Nanobody mutants against a DUF3786 domain-containing protein

The target was a DUF3786 domain-containing protein from the TACK group.

Target sequence: MEARSTLRPSDLIDIRGFEGGQAHHRFLVESLKQRLPVIKHLSRDDAARVAEALGGELVDFKIDEATEWALKVSPFKGFYIYFVLQRYSPEFEDRLLAFYNKEAPELGVPAEDASDFTVLYANAIIYAARRTLNRELPRLSRYL

Starting nanobody, numbered sequentially along the chain: EVQLVESGGGLVQAGGSLRLSCVASGITYDLVDMAWYRQPPGNERDWVATIDPVSTFYADSVKGRFTVSRDNAKNTLYLQMNSLEPEDTATYYCWDFENLIWGQGTLVTVSS

The predicted pose of the binder on its target:
Amino acid sequence: MEARSTLRPSDLIDIRGFEGGQAHHRFLVESLKQRLPVIKHLSRDDAARVAEALGGELVDFKIDEATEWALKVSPFKGFYIYFVLQRYSPEFEDRLLAFYNKEAPELGVPAEDASDFTVLYANAIIYAARRTLNRELPRLSRYL
Amino acid sequence: EVQLVESGGGLVQAGGSLRLSCVASGITYDLVDMAWYRQPPGNERDWVATIDPVSTFYADSVKGRFTVSRDNAKNTLYLQMNSLEPEDTATYYCWDFENLIWGQGTLVTVSS
Repeated sequence: MEARSTLRPSDLIDIRGFEGGQAHHRFLVESLKQRLPVIKHLSRDDAARVAEALGGELVDFKIDEATEWALKVSPFKGFYIYFVLQRYSPEFEDRLLAFYNKEAPELGVPAEDASDFTVLYANAIIYAARRTLNRELPRLSRYL
Repeated sequence: EVQLVESGGGLVQAGGSLRLSCVASGITYDLVDMAWYRQPPGNERDWVATIDPVSTFYADSVKGRFTVSRDNAKNTLYLQMNSLEPEDTATYYCWDFENLIWGQGTLVTVSS
């Protein structure tokens, strides 16, 4: 059956689903939070254009009703990272989260490498946004 | 316009070493988030190694044998390949995450 599969929360894991991943969870939360001031400016349409530039796509996935978009990328065959933006502002702080296909630990990728790819692709989202969107975005550092 | 040009490929015996270079032109910034990929004959591109400002990391198949580095004064990314195996035979490409560009590739052939 080659019908398009629906992505459910049970199909995904976060970094803690990798062997040793608990040690990287706080780092990833903080790293994504540091990038949120730029990434939160991406509308659903913006995110779709950014995803295309990265060879990825938006997917139909929601954590909750605040989920604005879910952006899928693949650093290499069989390993997928899902960046999910939850829009709570102005009442509460927005959130940027990362999930992975639940099969990813079977690829043998260490949690450290998965964590590093996640930060790298969060950077790549920002780079792609600056190249493809016709507006100024906040700067985070000399590199972002 | 940013361009990436790889060089240093060639024919080498198993167990040998090569150093690949990727020279960036048309840039006004430091090389930051860069990677090496390779495409074996008849196969898709596979990831090899990545460098960012704070770390380097490698595919399992090359860990301990390959080292990625850079010299921003020369706008150059390097891949030092030691203990080469026939399975390392591929066209090697550099990738710039910021500009979303590939180089043209350099062929490495490892003979047994």

All structures and binding effects described here were computed, and none was measured.

1. The first mutant changed D to Y at position 30, in the binder's CDR1, where D30 formed a salt bridge with the target's R142. Predicted affinity was lower, so the starting design remained the running best. The mutant could not be placed on the target with confidence. Tyrosine is bulky and uncharged, and probably suited this spot less than a small acidic residue.

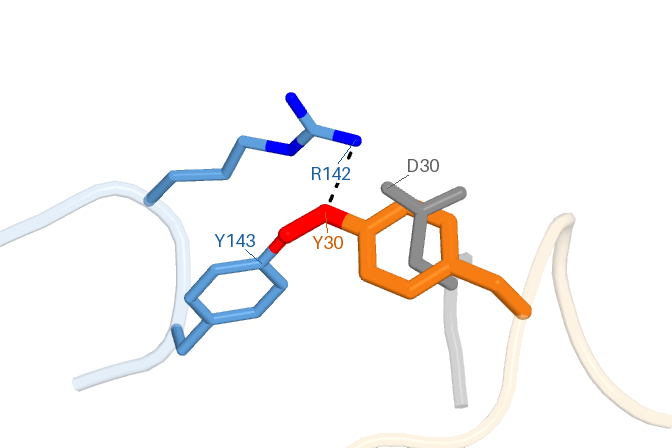
D to Y at position 30 with target R142 and Y143; in all close-ups the old side chain is gray, the new one orange and the target's residues blue. The close-ups each come from a single predicted structure, whose polar contacts are dashed; the text goes by what most predictions agree on, which may be fewer bonds.

2. In CDR2, T50 rested against the target's L120 and was mutated to Y. This lowered predicted affinity, and the mutation was dropped. No reliable binding arrangement emerged. An aromatic ring can pack well on leucine, but there may have been too little room for one here.

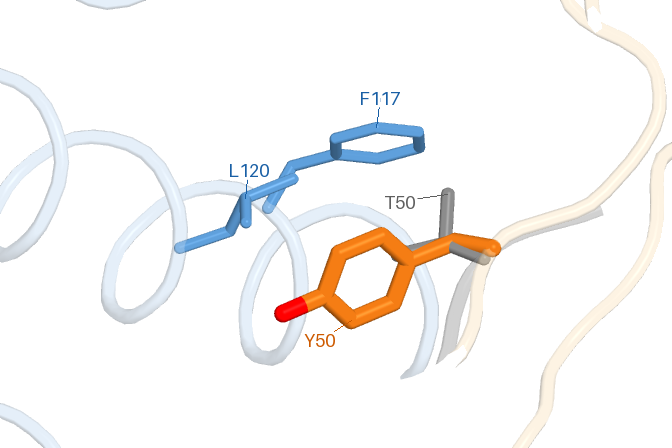
T to Y at position 50, with target F117 and L120.

3. The mutation F to H at position 97 altered a CDR3 residue that packed against the target's L120, Y121 and Y127. Predicted affinity was much lower, and F97 stayed. The mutant's position on the target was uncertain. Histidine keeps a flat ring but is smaller and more polar, likely a poor match for this hydrophobic patch.

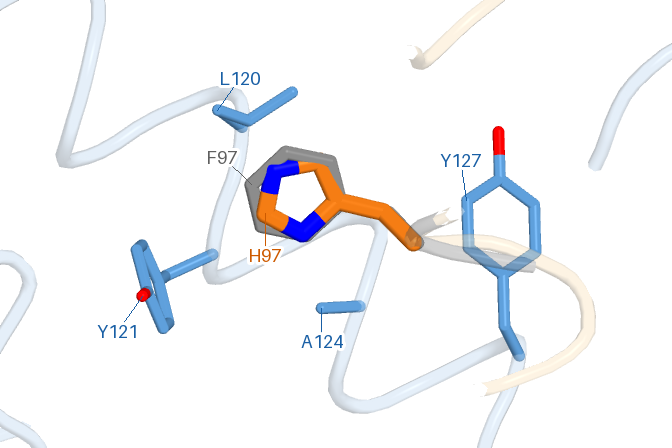
F to H at position 97, overlaid on the earlier design's pose, with target L120, Y121, A124 and Y127.

4. D33, in CDR1, lay against the target's L120 and Y127 and hydrogen-bonded to N123 and Y127. Mutating it to G gave a much lower predicted affinity, and the running best stood. No convincing complex was modelled. Glycine has no side chain, so the packing and hydrogen bonds were presumably lost together.

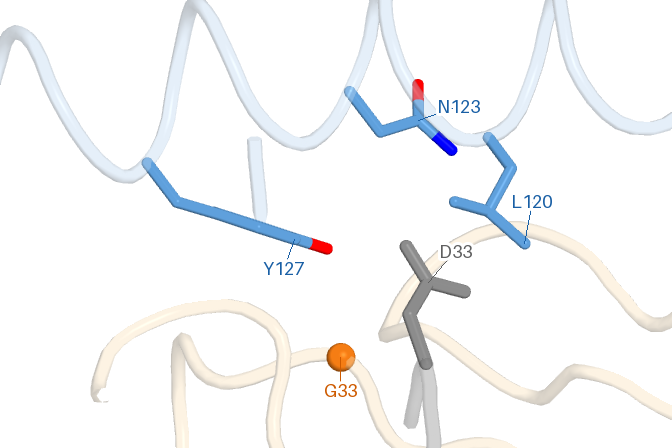
D to G at position 33, with target L120, N123 and Y127.

5. Next came Y to D at position 29, a CDR1 residue with no consistent target contact. Predicted affinity was higher, and this mutant became the running best. D29 made no consistent contact either, so contacts did not explain the gain. An effect on loop shape or local charge was possible.

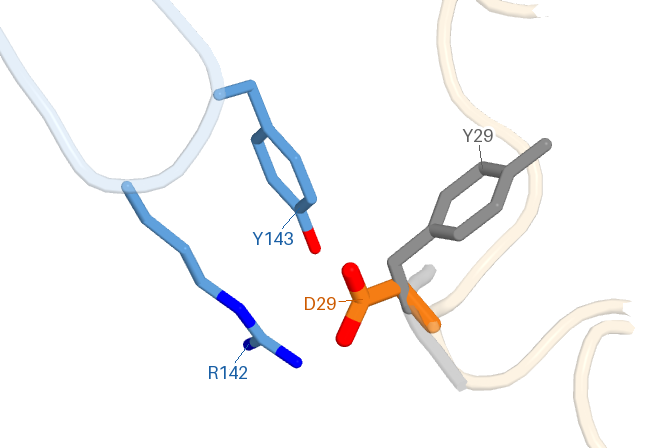
Y to D at position 29, with target R142 and Y143.

6. D to T at position 33 replaced the aspartate that touched the target's L120 and bonded to N123 and Y127. The result was a much lower predicted affinity, and D33 was retained. The mutant found no dependable binding position. Threonine can form hydrogen bonds, but its branched, neutral side chain apparently could not stand in for the carboxylate.

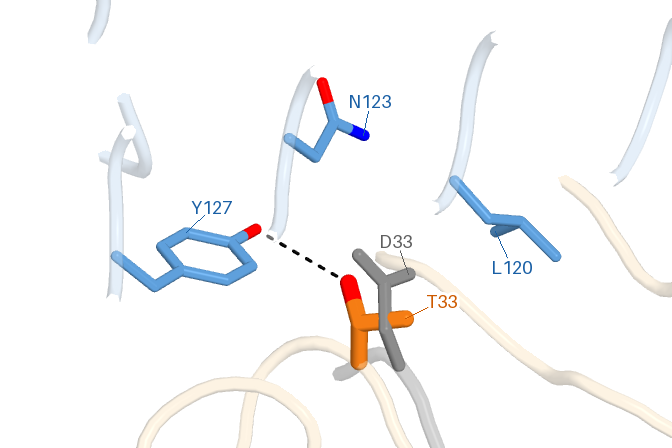
D to T at position 33, with target L120, N123 and Y127.

7. The binder's D29, which had no lasting contact with the target, was mutated to E. Predicted affinity was essentially unchanged, so the running best kept D29. Glutamate also stayed clear of the target, suggesting that the length of the acidic side chain mattered little here.

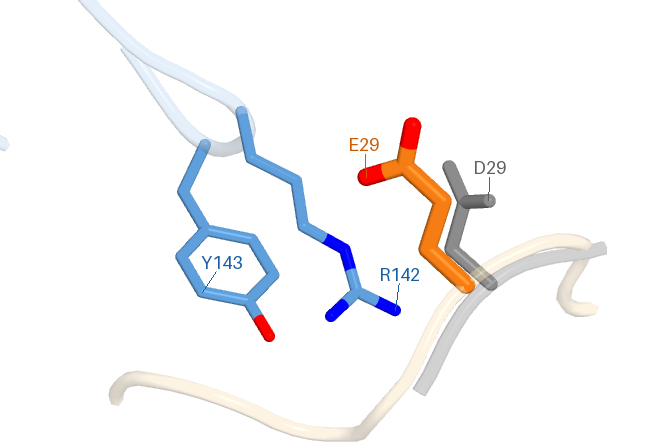
D to E at position 29, with target R142 and Y143.

8. In CDR3, E98 packed against the target's Y127 and was mutated to D. Predicted affinity came out much lower, and the mutation was discarded. How the mutant sat on the target was unresolved. Aspartate keeps the charge but is one methylene shorter, so it may have offered too little carbon chain to lie along the ring.

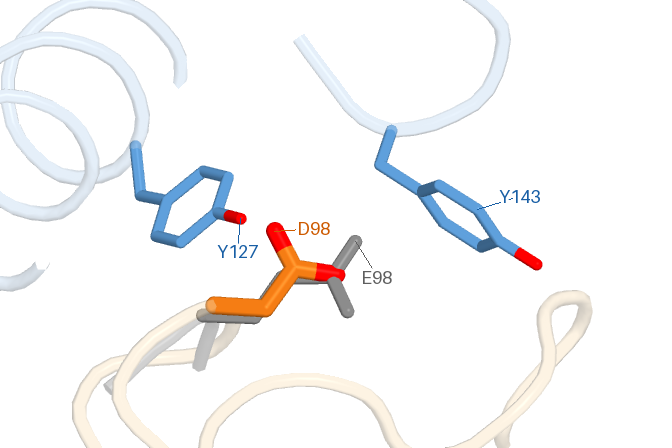
E to D at position 98, with target Y127 and Y143.

9. The mutation Y to S at position 58 changed a CDR2 residue that only grazed the target's D113. Predicted affinity stayed about level, and Y58 was kept. Serine grazed D113 too, while the binder's L100 gained a contact with the target's A53. The ring at this peripheral position seemed to contribute little.

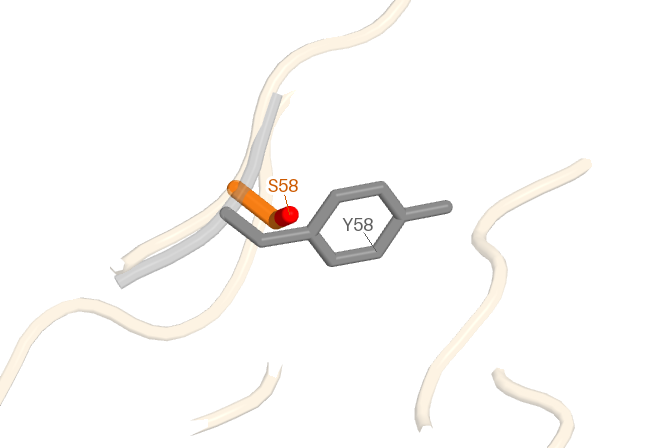
Y to S at position 58, with no target residue near enough to be drawn.

10. In the running best, the binder's D30 now just brushed the target's Y143. With D to F at position 30, predicted affinity was lower, and the aspartate stayed. Yet F30 packed against the target's R142 and Y143, and the binder's L100 reached the target's A53. These added contacts did not explain the loss. Taken with the tyrosine mutant, the result suggested that an acid near R142 was worth more than a ring.

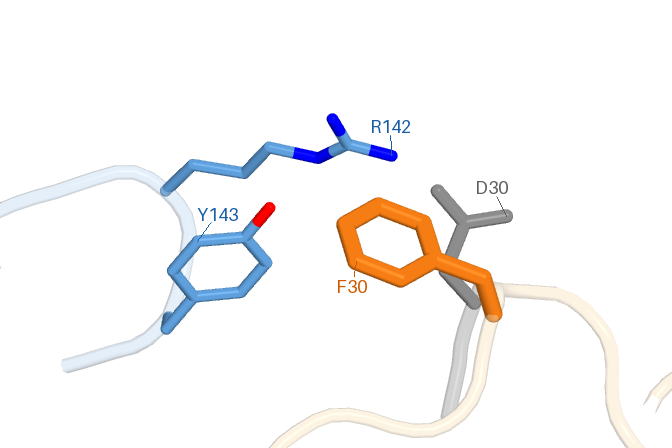
D to F at position 30, with target R142 and Y143.

11. E to R at position 98 reversed the charge of the CDR3 residue lying on the target's Y127. This raised predicted affinity, making the mutant the new running best. R98 packed on the same tyrosine. Arginine has a long carbon chain and a flat, positive tip that can interact favorably with aromatic rings. The order of R over E over D was consistent with a need for reach, although charge may also have contributed.

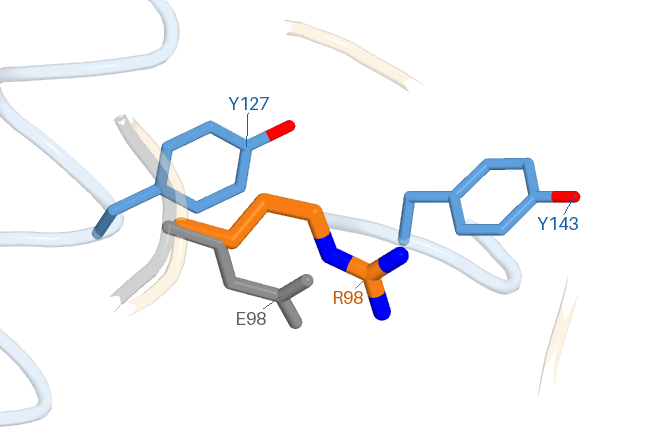
E to R at position 98, with target Y127 and Y143.

12. D52, in CDR2, had no regular contact with the target and was mutated to S. Predicted affinity was higher, and S52 was carried forward. Serine likewise made no regular contact, leaving the cause unclear. Removing a negative charge might have helped near a target surface that carries D113 and D116.

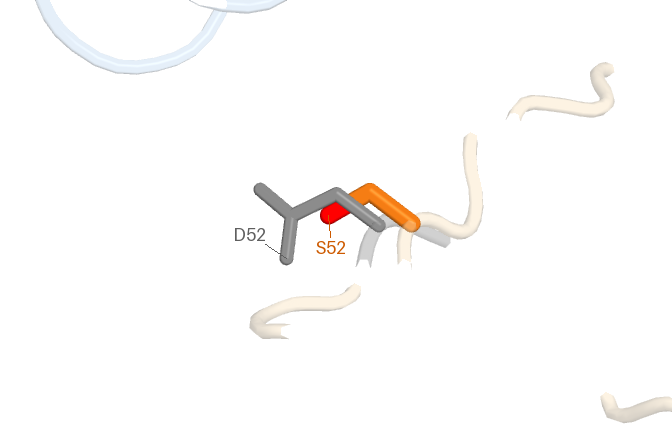
D to S at position 52, with no target residue near enough to be drawn.

13. The neighboring mutation, P to G at position 53, involved another CDR2 residue without a persistent target contact. A higher predicted affinity made this mutant the running best. G53 did not engage the target either, so any explanation was indirect. Proline restricts the backbone whereas glycine frees it, which may have let the loop settle more comfortably.

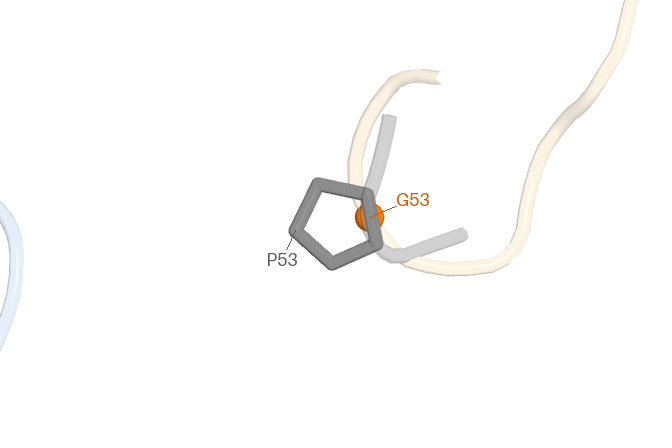
P to G at position 53, with no target residue near enough to be drawn.

14. Y to H at position 58 replaced the tyrosine that lightly touched the target's D113. There was no appreciable change in predicted affinity, and the running best stood. H58 had no sustained target contact. As with serine, the side chain here appeared to matter little.

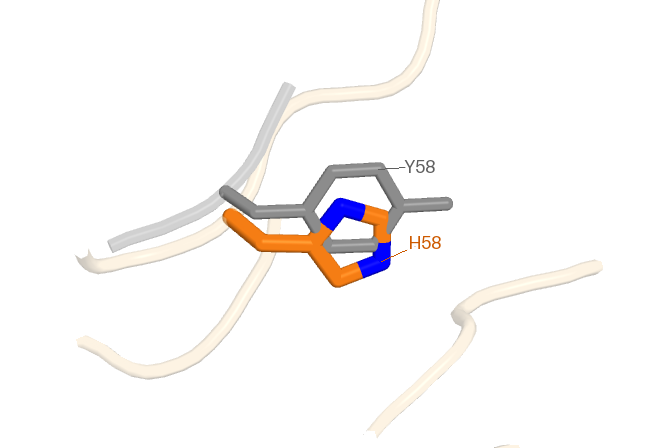
Y to H at position 58, with no target residue near enough to be drawn.

15. D to N at position 33 put an amide in place of the carboxylate that packed on the target's L120 and Y127 and bonded to N123 and Y127. Predicted affinity was much lower, so D33 remained. N33 kept only the L120 contact. Elsewhere, the binder's D30 lost its hydrogen bond and packing with the target's Y143, and the binder's K63 lost its salt bridge to the target's D113. Since asparagine nearly matches aspartate in size, the three mutants at this position together pointed to the charged carboxylate as the essential feature.

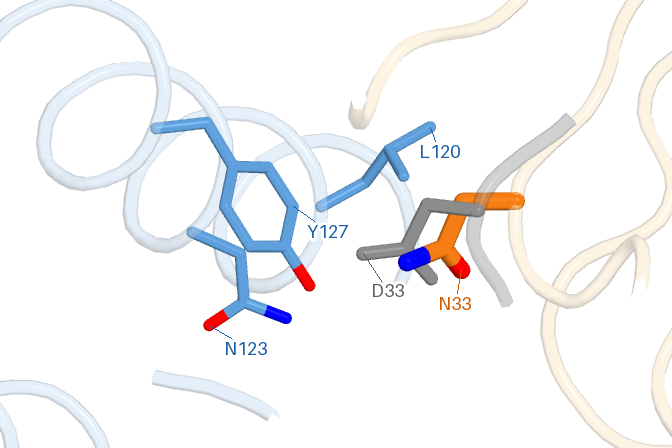
D to N at position 33, with target L120, N123 and Y127.

The best design overall was mutant 13, which carried Y to D at position 29, D to S at 52, P to G at 53 and E to R at 98. Its predicted affinity was much higher than that of the starting design, and its interface was modelled with confidence.

Final sequence: EVQLVESGGGLVQAGGSLRLSCVASGITDDLVDMAWYRQPPGNERDWVATISGVSTFYADSVKGRFTVSRDNAKNTLYLQMNSLEPEDTATYYCWDFRNLIWGQGTLVTVSS

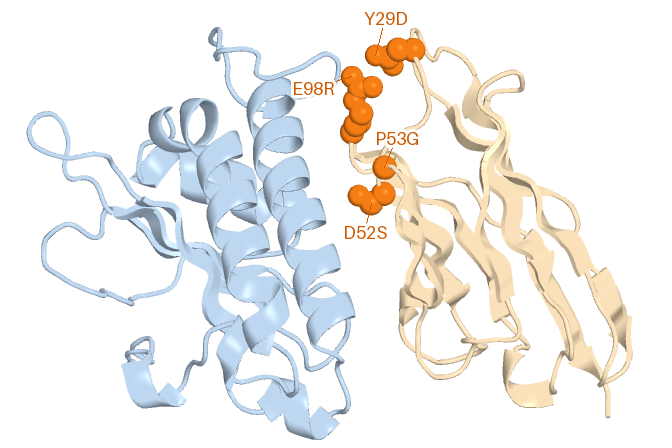
The whole final complex, with the target pale blue, the binder pale orange and side chains that differ from the start as orange spheres.

The predictions favored a binder centered on the target's helical surface around L120 and Y127. Three binder positions were especially sensitive: 33 needed aspartate to bond with N123 and Y127, 97 favored a hydrophobic ring against L120, Y121 and Y127, and 98 favored a long side chain. The best of those tried at 98 was arginine, which packed on both Y127 and Y143 in the final complex. Position 30 favored aspartate, which ended up paired with the target's R142 and hydrogen-bonded to Y143.

Other binder residues supported this core but were never mutated. W47 and F57 covered the target's F117 and, respectively, F76 and D116. V32 met the target's Y143, K63 paired with its D113, N99 hydrogen-bonded to its R131, and L100 packed on its A128 and R131.

Away from direct contact, the predictions favored an acidic residue at binder position 29, serine at 52 and glycine at 53, while 58 was tolerant. They argued against aromatic rings at 30, tyrosine at 50, histidine at 97, a shortened side chain at 98 and any loss of the carboxylate at 33.